The binder covers a largely hydrophobic surface of a DUF2283 domain-containing protein from the Patescibacteria group, made of several strands, a short helix and neighboring loops. The binder is a nanobody, numbered sequentially along its chain rather than by an antibody scheme. All structures and binding outcomes here are computer predictions, not measurements.

Target sequence: MGKQTFHLKYDPDTDILNVSFGRARKSVSVEQEPEVFVRIDTENQEIAGFTVLGFKNSFLTRKQELTFTP

Starting nanobody: QVQLVESGGGLVQAGGSLRLSCAASGYTDGVFIMGWFRQAPGKEREGVAAMLLDLGVKLYADSVKGRFTISRDKGKNTVYLQMDSLKPEDTATYYCAALEIASPSRVRRHWGQGTQVTVSS

A model of the two together, with the target as the first chain:
Amino acid sequence: MGKQTFHLKYDPDTDILNVSFGRARKSVSVEQEPEVFVRIDTENQEIAGFTVLGFKNSFLTRKQELTFTP
Amino acid sequence: QVQLVESGGGLVQAGGSLRLSCAASGYTDGVFIMGWFRQAPGKEREGVAAMLLDLGVKLYADSVKGRFTISRDKGKNTVYLQMDSLKPEDTATYYCAALEIASPSRVRRHWGQGTQVTVSS
């Protein structure tokens, strides 16, 4: 059984959710859709995490899945 | 894969209380949010409450804030929605929902079958 390791940070004052995969690493942010950003590891082009702005509204109203393209 | 089973719906008088539960089963390692949506006939499905499971952060729609409380059993994949001071406008089918990080590139959304809550005046 594989285990997906991820870490969450949520700031209620800014309503921003950050999800990070694995250890901290240098990355660049790429907008996938309005208010949804994927972070791409600059060395190996792996997805390092994603960021959702306006997270409360996004979760409470969004019905679609999210898919990220590196 | 991830399966969600709700229970606890029913008929209750206005001002009363109900407690919904949702048990997640299957391969749940990637589930990071569980919560509740509701849908009344002729209306769009709307978010009610959610919990970022490991952080314990709780989110509520303005219409239920102060009346509904989301919680979870420690160490289990079960969440609850305590619904107090119920109003006829809370009548709806309530759906459990979960977000799963299925891979670094995909966040899946899972739904339960729904449980009916009817609030009579």

Each step edits the running best, initially this starting nanobody, and is compared with it.

What happens with D54E and R109W? The binder's Asp54, in CDR2, has no steady contact, while its Arg109, in CDR3, lies against the target's Phe59 and Lys63 and hydrogen-bonds to the backbone of Arg62. The pair is predicted to be damaging. No reliable binding arrangement emerges, so contacts cannot tell us why.

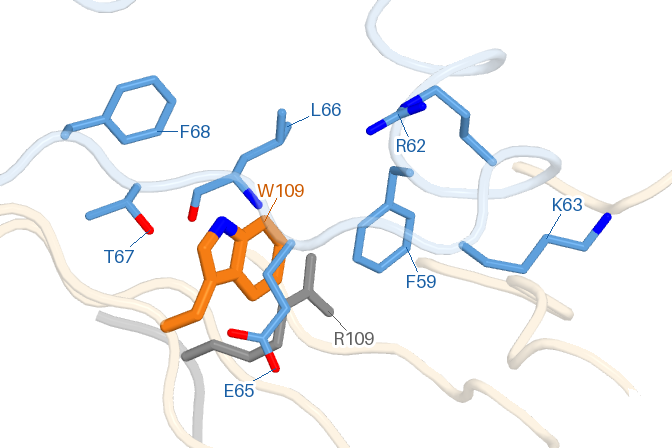
R109W near Phe59, Arg62 and Lys63, with the old side chain gray, the new one orange and target residues blue. Throughout, dashed lines are the polar contacts of just the one model drawn; the description keeps to bonds found in a majority of the models.

What if R109W, again replacing the arginine beside the target's Phe59, comes with K58T, at a CDR2 lysine with no lasting contact? The calculation disfavors this too, and the placement is again uncertain. The shared edit suggests that tryptophan fits poorly in this version of the binder.

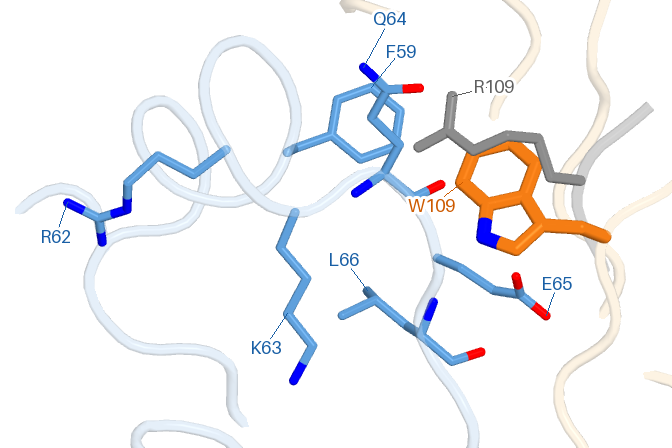
R109W beside the target's Phe59, Arg62 and Lys63.

The binder's Ile33, in CDR1, rests on the target's Phe55 and Phe59. How does I33V fare together with D54E, away from the contacts? The step is computed to be favorable, and both edits are carried forward. Val33 keeps only Phe59, and Glu54 finds no partner. The binder's Leu99 now reaches Phe55 and its Arg109 bonds to the Phe59 backbone, although its Asp62 loses a salt bridge to the target's Lys56. The smaller valine may let CDR3 settle closer.

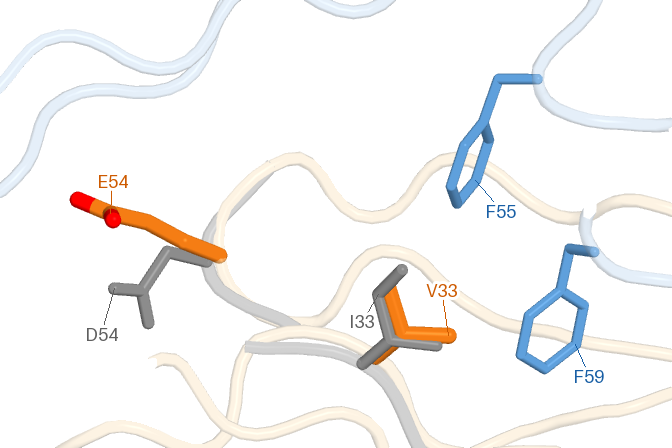
I33V and D54E, with the target's Phe55 and Phe59.

In CDR3, Pro104 touches the target's Gln4, Phe21 and Ile47, and Arg106 forms a salt bridge with its Glu65. What do P104D and R106K do? They are predicted to be severely damaging, and the model cannot place the binder with confidence. Lysine keeps the positive charge, so the likelier culprit is aspartate, which replaces a rigid ring with a charge beside hydrophobic residues.

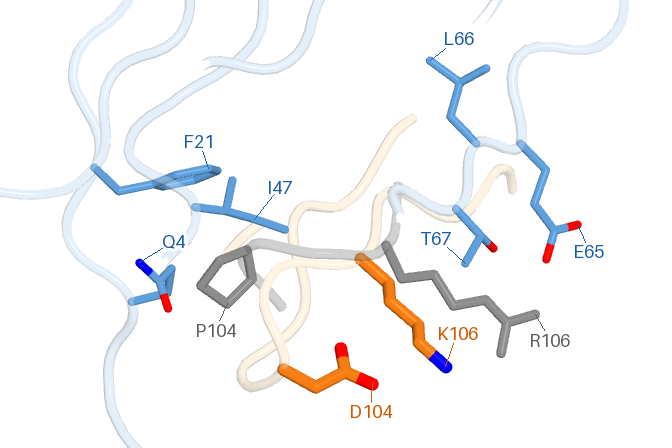
P104D and R106K laid onto the earlier pose, near the target's Phe21, Ile47 and Glu65.

Suppose P104D, at that same proline, comes with S105T, where the serine's backbone bonds to the backbone of the target's Phe68? The result is computed to be unfavorable. The binder shifts, with Asp104 only grazing the target's Pro70 and Thr105 lying on Phe21. The binder's Val107 and Arg109 lose hydrogen bonds to the target backbone, suggesting that this stretch of CDR3 positions the rest.

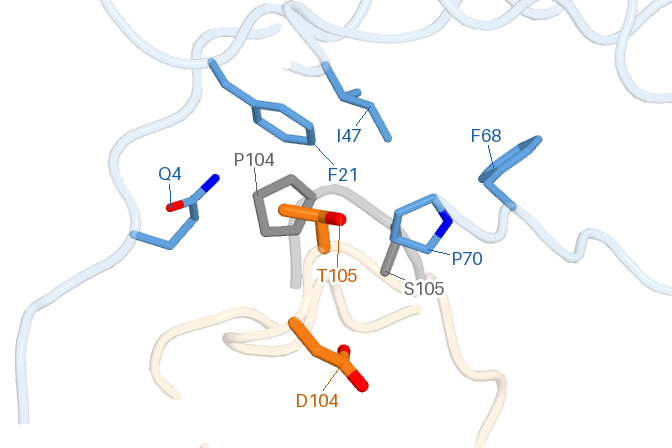
S105T and P104D near the target's Phe21, Phe68 and Pro70.

In CDR2, Ala50 meets the target's Phe59, and Leu52 sits against its Tyr10 and Phe55. How do A50T and L52R work out? The calculation strongly disfavors them and yields no dependable complex. Burying arginine's charge among aromatic rings is probably costly, and threonine may add crowding.

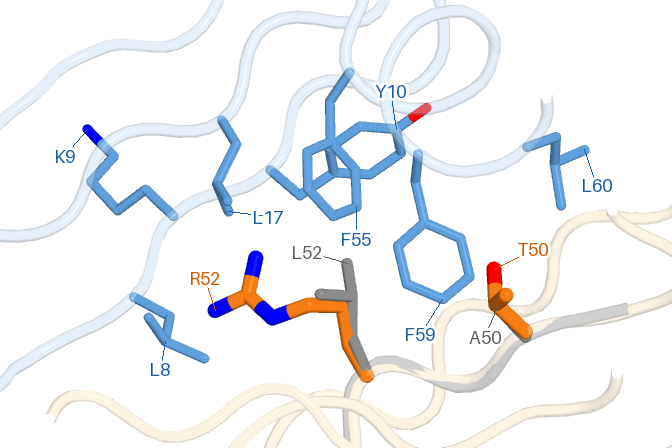
L52R and A50T laid onto the earlier pose, near the target's Tyr10, Phe55 and Phe59.

What about L59A, at a CDR2 leucine touching the target's Tyr10, Phe55 and Lys56, with P104V, at the proline beside its Phe21? The pair is predicted to be highly damaging, leaving the binder's position unresolved. Alanine may leave a gap, and valine, though hydrophobic, cannot constrain a backbone as proline does.

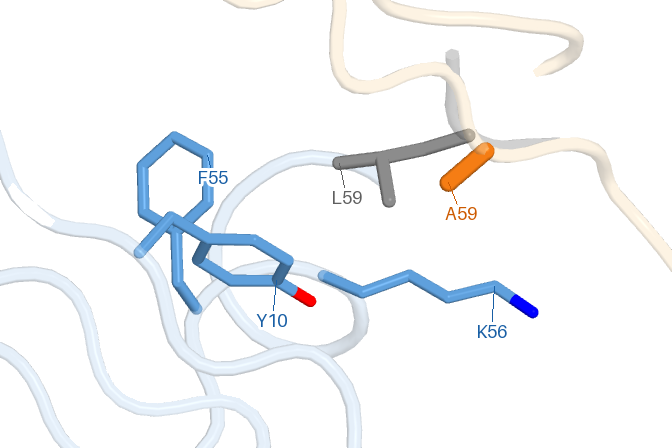
L59A laid onto the earlier pose, beside the target's Tyr10, Phe55 and Lys56.

Phe32, in CDR1, covers the target's Phe6 and Leu8. Val107, in CDR3, touches the target's Phe50 and pairs backbones with its Leu66. What follows from F32L and V107S? They are computed to be very unfavorable. Leu32 keeps the same partners, while Ser107 hydrogen-bonds to Leu66 but leaves Phe50. The binder's Leu99, Ile101 and Pro104 also lose packing, so polar bonding apparently fails to make up for lost hydrophobic contact.

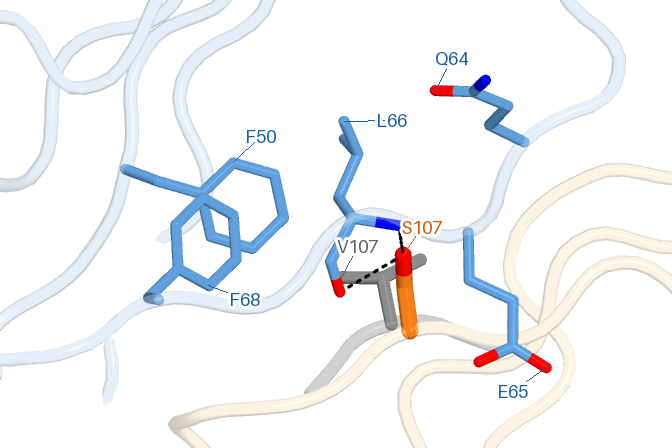
V107S near the target's Phe50 and Leu66.

How does the binder respond to L52I, at the leucine against the target's Tyr10 and Phe55, and S105Y, at the serine bonded to its Phe68 backbone? This is predicted to be advantageous, and both edits join the running best. Ile52 keeps its partners, and the binder's Val33 regains Phe55. Tyr105 preserves the backbone bond and lies on the target's Pro70 and Ile47, taking over the latter from Pro104. The ring plausibly covers hydrophobic surface beyond serine's reach, though isoleucine may contribute too.

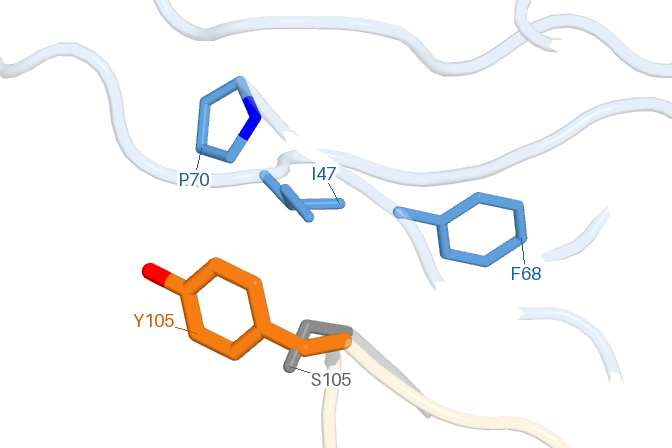
S105Y with the target's Ile47, Phe68 and Pro70.

Asp29, in CDR1, makes a salt bridge with the target's Lys3. What comes of D29Y alongside F32L, at the ring over its Phe6 and Leu8? The calculation heavily disfavors the step. Tyr29 trades the salt bridge for contact with the target's Gln4, and Leu32 touches Leu8 and Val19 but no longer Phe6. Either loss could matter, though F32L has now appeared in two large setbacks.

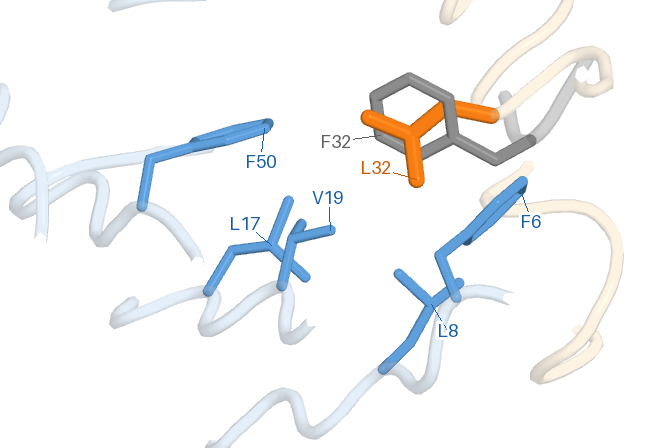
F32L among the target's Phe6, Leu8 and Val19.

Gly35, in CDR1, has no stable contact, while Tyr105 lies on the target's Ile47 and Pro70. What is the effect of G35D with Y105Q? They are predicted to be tolerated, with essentially no change, and the running best stays. Gln105 retains Ile47 and the Phe68 backbone bond, and Asp35 just brushes Phe59. Packing on the target's Phe55 and Phe59 thins, perhaps offset by new framework contacts from Arg45 and Trp111 to its Lys63.

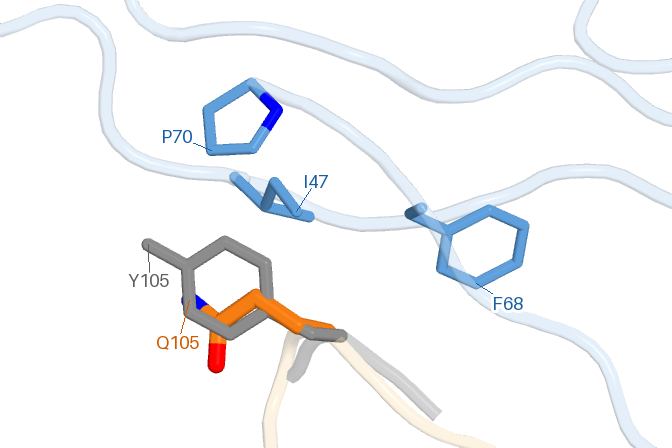
Y105Q beside the target's Ile47, Phe68 and Pro70.

What if CDR3 takes V107L and R109L? The valine touches the target's Phe50 and bonds to its Leu66, and the arginine bonds to the backbone of its Phe59 and Lys63. The outcome is computed to be unfavorable. Leu107 keeps Phe50, and Leu109 meets Phe59 and Gln64, but those hydrogen bonds disappear, and the binder's Pro104 leaves Phe21. Greasy contact alone seems insufficient to anchor this loop.

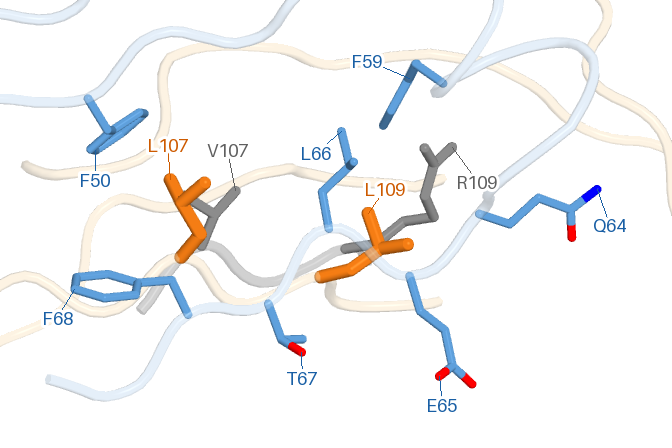
R109L and V107L near the target's Phe50, Phe59, Gln64 and Leu66.

How about F32V, at the ring on the target's Phe6 and Leu8, with V57I, at a CDR2 valine on its Tyr10? The predicted damage is large. Both new residues keep their partners, and the binder's Ile101 gains the target's Val19, so the contacts do not explain it. Still, every step shrinking Phe32 has fared badly, suggesting that its bulk or flat ring matters.

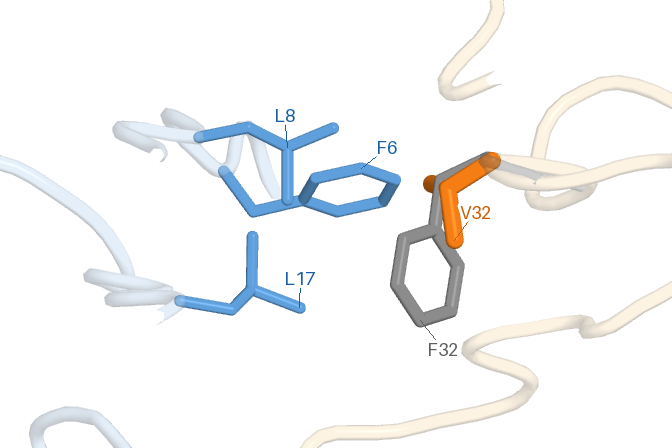
F32V with the target's Phe6, Leu8 and Leu17.

What do K58T and R109W do in the current running best, where Lys58 still lacks a partner and Arg109 holds the backbone of the target's Phe59 and Lys63? This time the calculation favors them, and both are carried forward. Thr58 stays out of contact. Trp109 lies on the target's Leu60, Lys63 and Glu65 and makes hydrogen bonds to the backbone of Gln64 and Glu65. The binder's Phe37 and Arg45 engage Lys63, while its Val33 and Phe37 leave Phe59 and its Gly47 loses a bond to Leu60. Since this same pair was disfavored earlier, the intervening edits presumably allow a fit that accommodates the large ring.

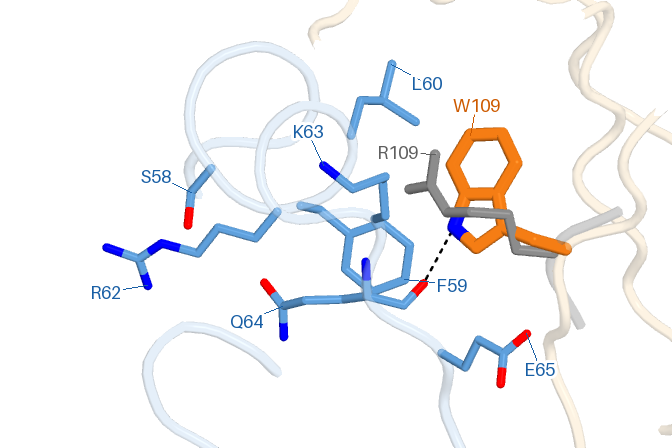
R109W among the target's Leu60, Lys63, Gln64 and Glu65.

Pro104 now rests on the target's Phe21, and Tyr105 on its Ile47, Phe68 and Pro70. Where do P104E and Y105G lead? They are computed to be sharply unfavorable. The binder moves, both new residues only skim the target, and the Phe68 backbone bond is gone. Removing both rings likely makes the loop floppy and strips away its packing.

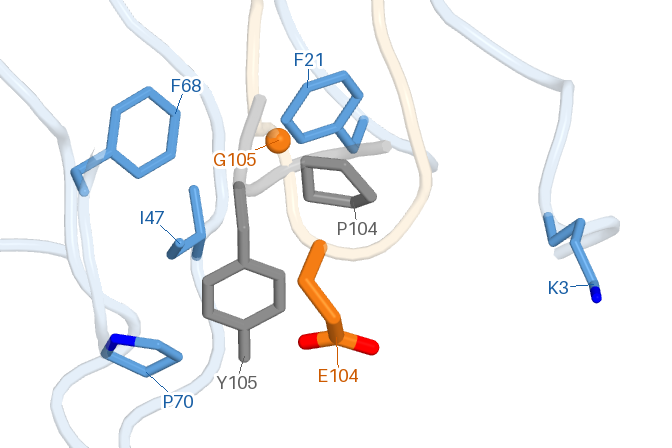
Y105G and P104E near the target's Phe21, Ile47 and Phe68.

What results from V33A, at the valine on the target's Phe55, and W109Y, at the tryptophan on its Leu60, Lys63 and Glu65? The step is predicted to be damaging. Ala33 touches Phe59 instead, and Tyr109 contacts Phe59 and Lys63 through Glu65, with hydrogen bonds to the backbone. Contacts remain plentiful and give no clear explanation, although the binder's Tyr105 loses packing on Phe68.

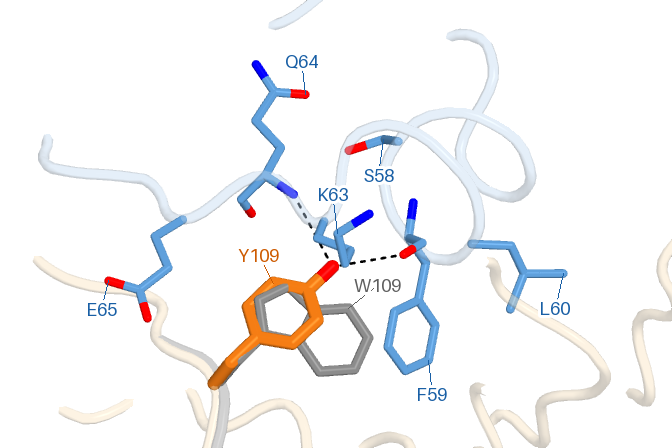
W109Y with the target's Phe59, Lys63, Gln64 and Glu65.

And if W109Y, at that same tryptophan, accompanies I52F, at the isoleucine against the target's Tyr10 and Phe55? The calculation disfavors this by a wide margin. Tyr109 meets the target's Phe59, Lys63 and Gln64 but lacks the Glu65 bond. Phe52 additionally reaches Leu17, yet the binder's Phe32 leaves Phe6 and its Leu55 leaves Leu8. A ring at 52 may wedge these neighbors away from the target.

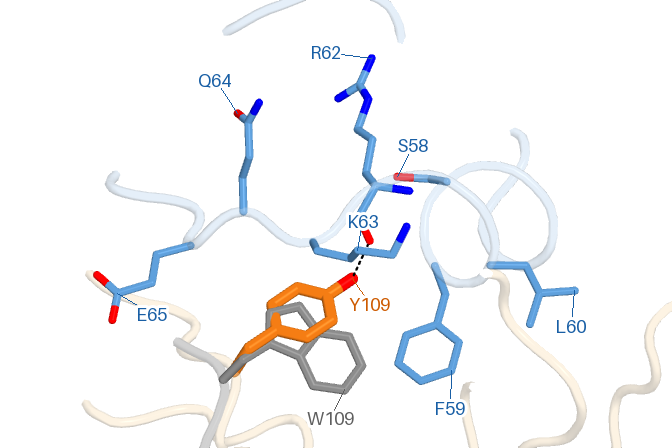
W109Y near the target's Phe59, Arg62, Lys63 and Gln64.

What happens when Y105S and W109R restore the starting residues, removing the rings on the target's Ile47 and Pro70 and on its Leu60 and Glu65? The reversal is computed to be unfavorable. Ser105 keeps only the Phe68 backbone bond, Arg109 returns to Phe59, Arg62 and Lys63, and framework contacts with Lys63 are lost. This supports the value of the two rings without separating their contributions.

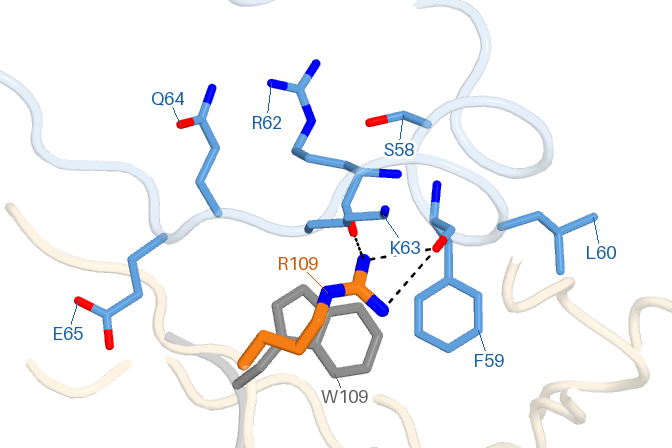
W109R beside the target's Phe59, Arg62 and Lys63.

The overall best carries I33V, L52I, D54E, K58T, S105Y and R109W. It is predicted to bind far better than the start, with a confidently modelled interface.

Final nanobody: QVQLVESGGGLVQAGGSLRLSCAASGYTDGVFVMGWFRQAPGKEREGVAAMILELGVTLYADSVKGRFTISRDKGKNTVYLQMDSLKPEDTATYYCAALEIASPYRVRWHWGQGTQVTVSS

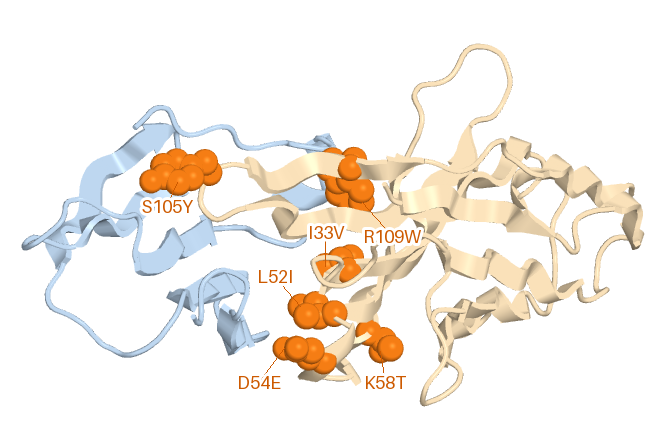
The final complex, with the target pale blue, the binder pale orange and side chains that differ from the start as orange spheres.

What does this target want? Because edits came in pairs, preferences at single positions are inferences. The predictions favor a phenylalanine at binder position 32, over the target's Phe6, Leu8, Leu17 and Phe55. Around the target's Tyr10, Phe55 and Phe59, they favor aliphatic side chains, supplied by the binder's Val33, Ile52, Val57, Leu59 and Leu99.

In CDR3, they favor Ile101 and Pro104 against the target's Phe21, Val107 against its Phe50, and intact backbone pairing with its Leu66 and Phe68. Position 105 suits a side chain long enough to reach the target's Ile47, such as tyrosine or possibly glutamine. Tryptophan suits position 109, along the target's Leu60 to Glu65, but only with the earlier accepted edits in place.

The predictions argue against shrinking the binder's Phe32 or Leu59, replacing its Pro104, putting arginine or phenylalanine at 52, and giving up hydrophobic packing or backbone bonds at 107.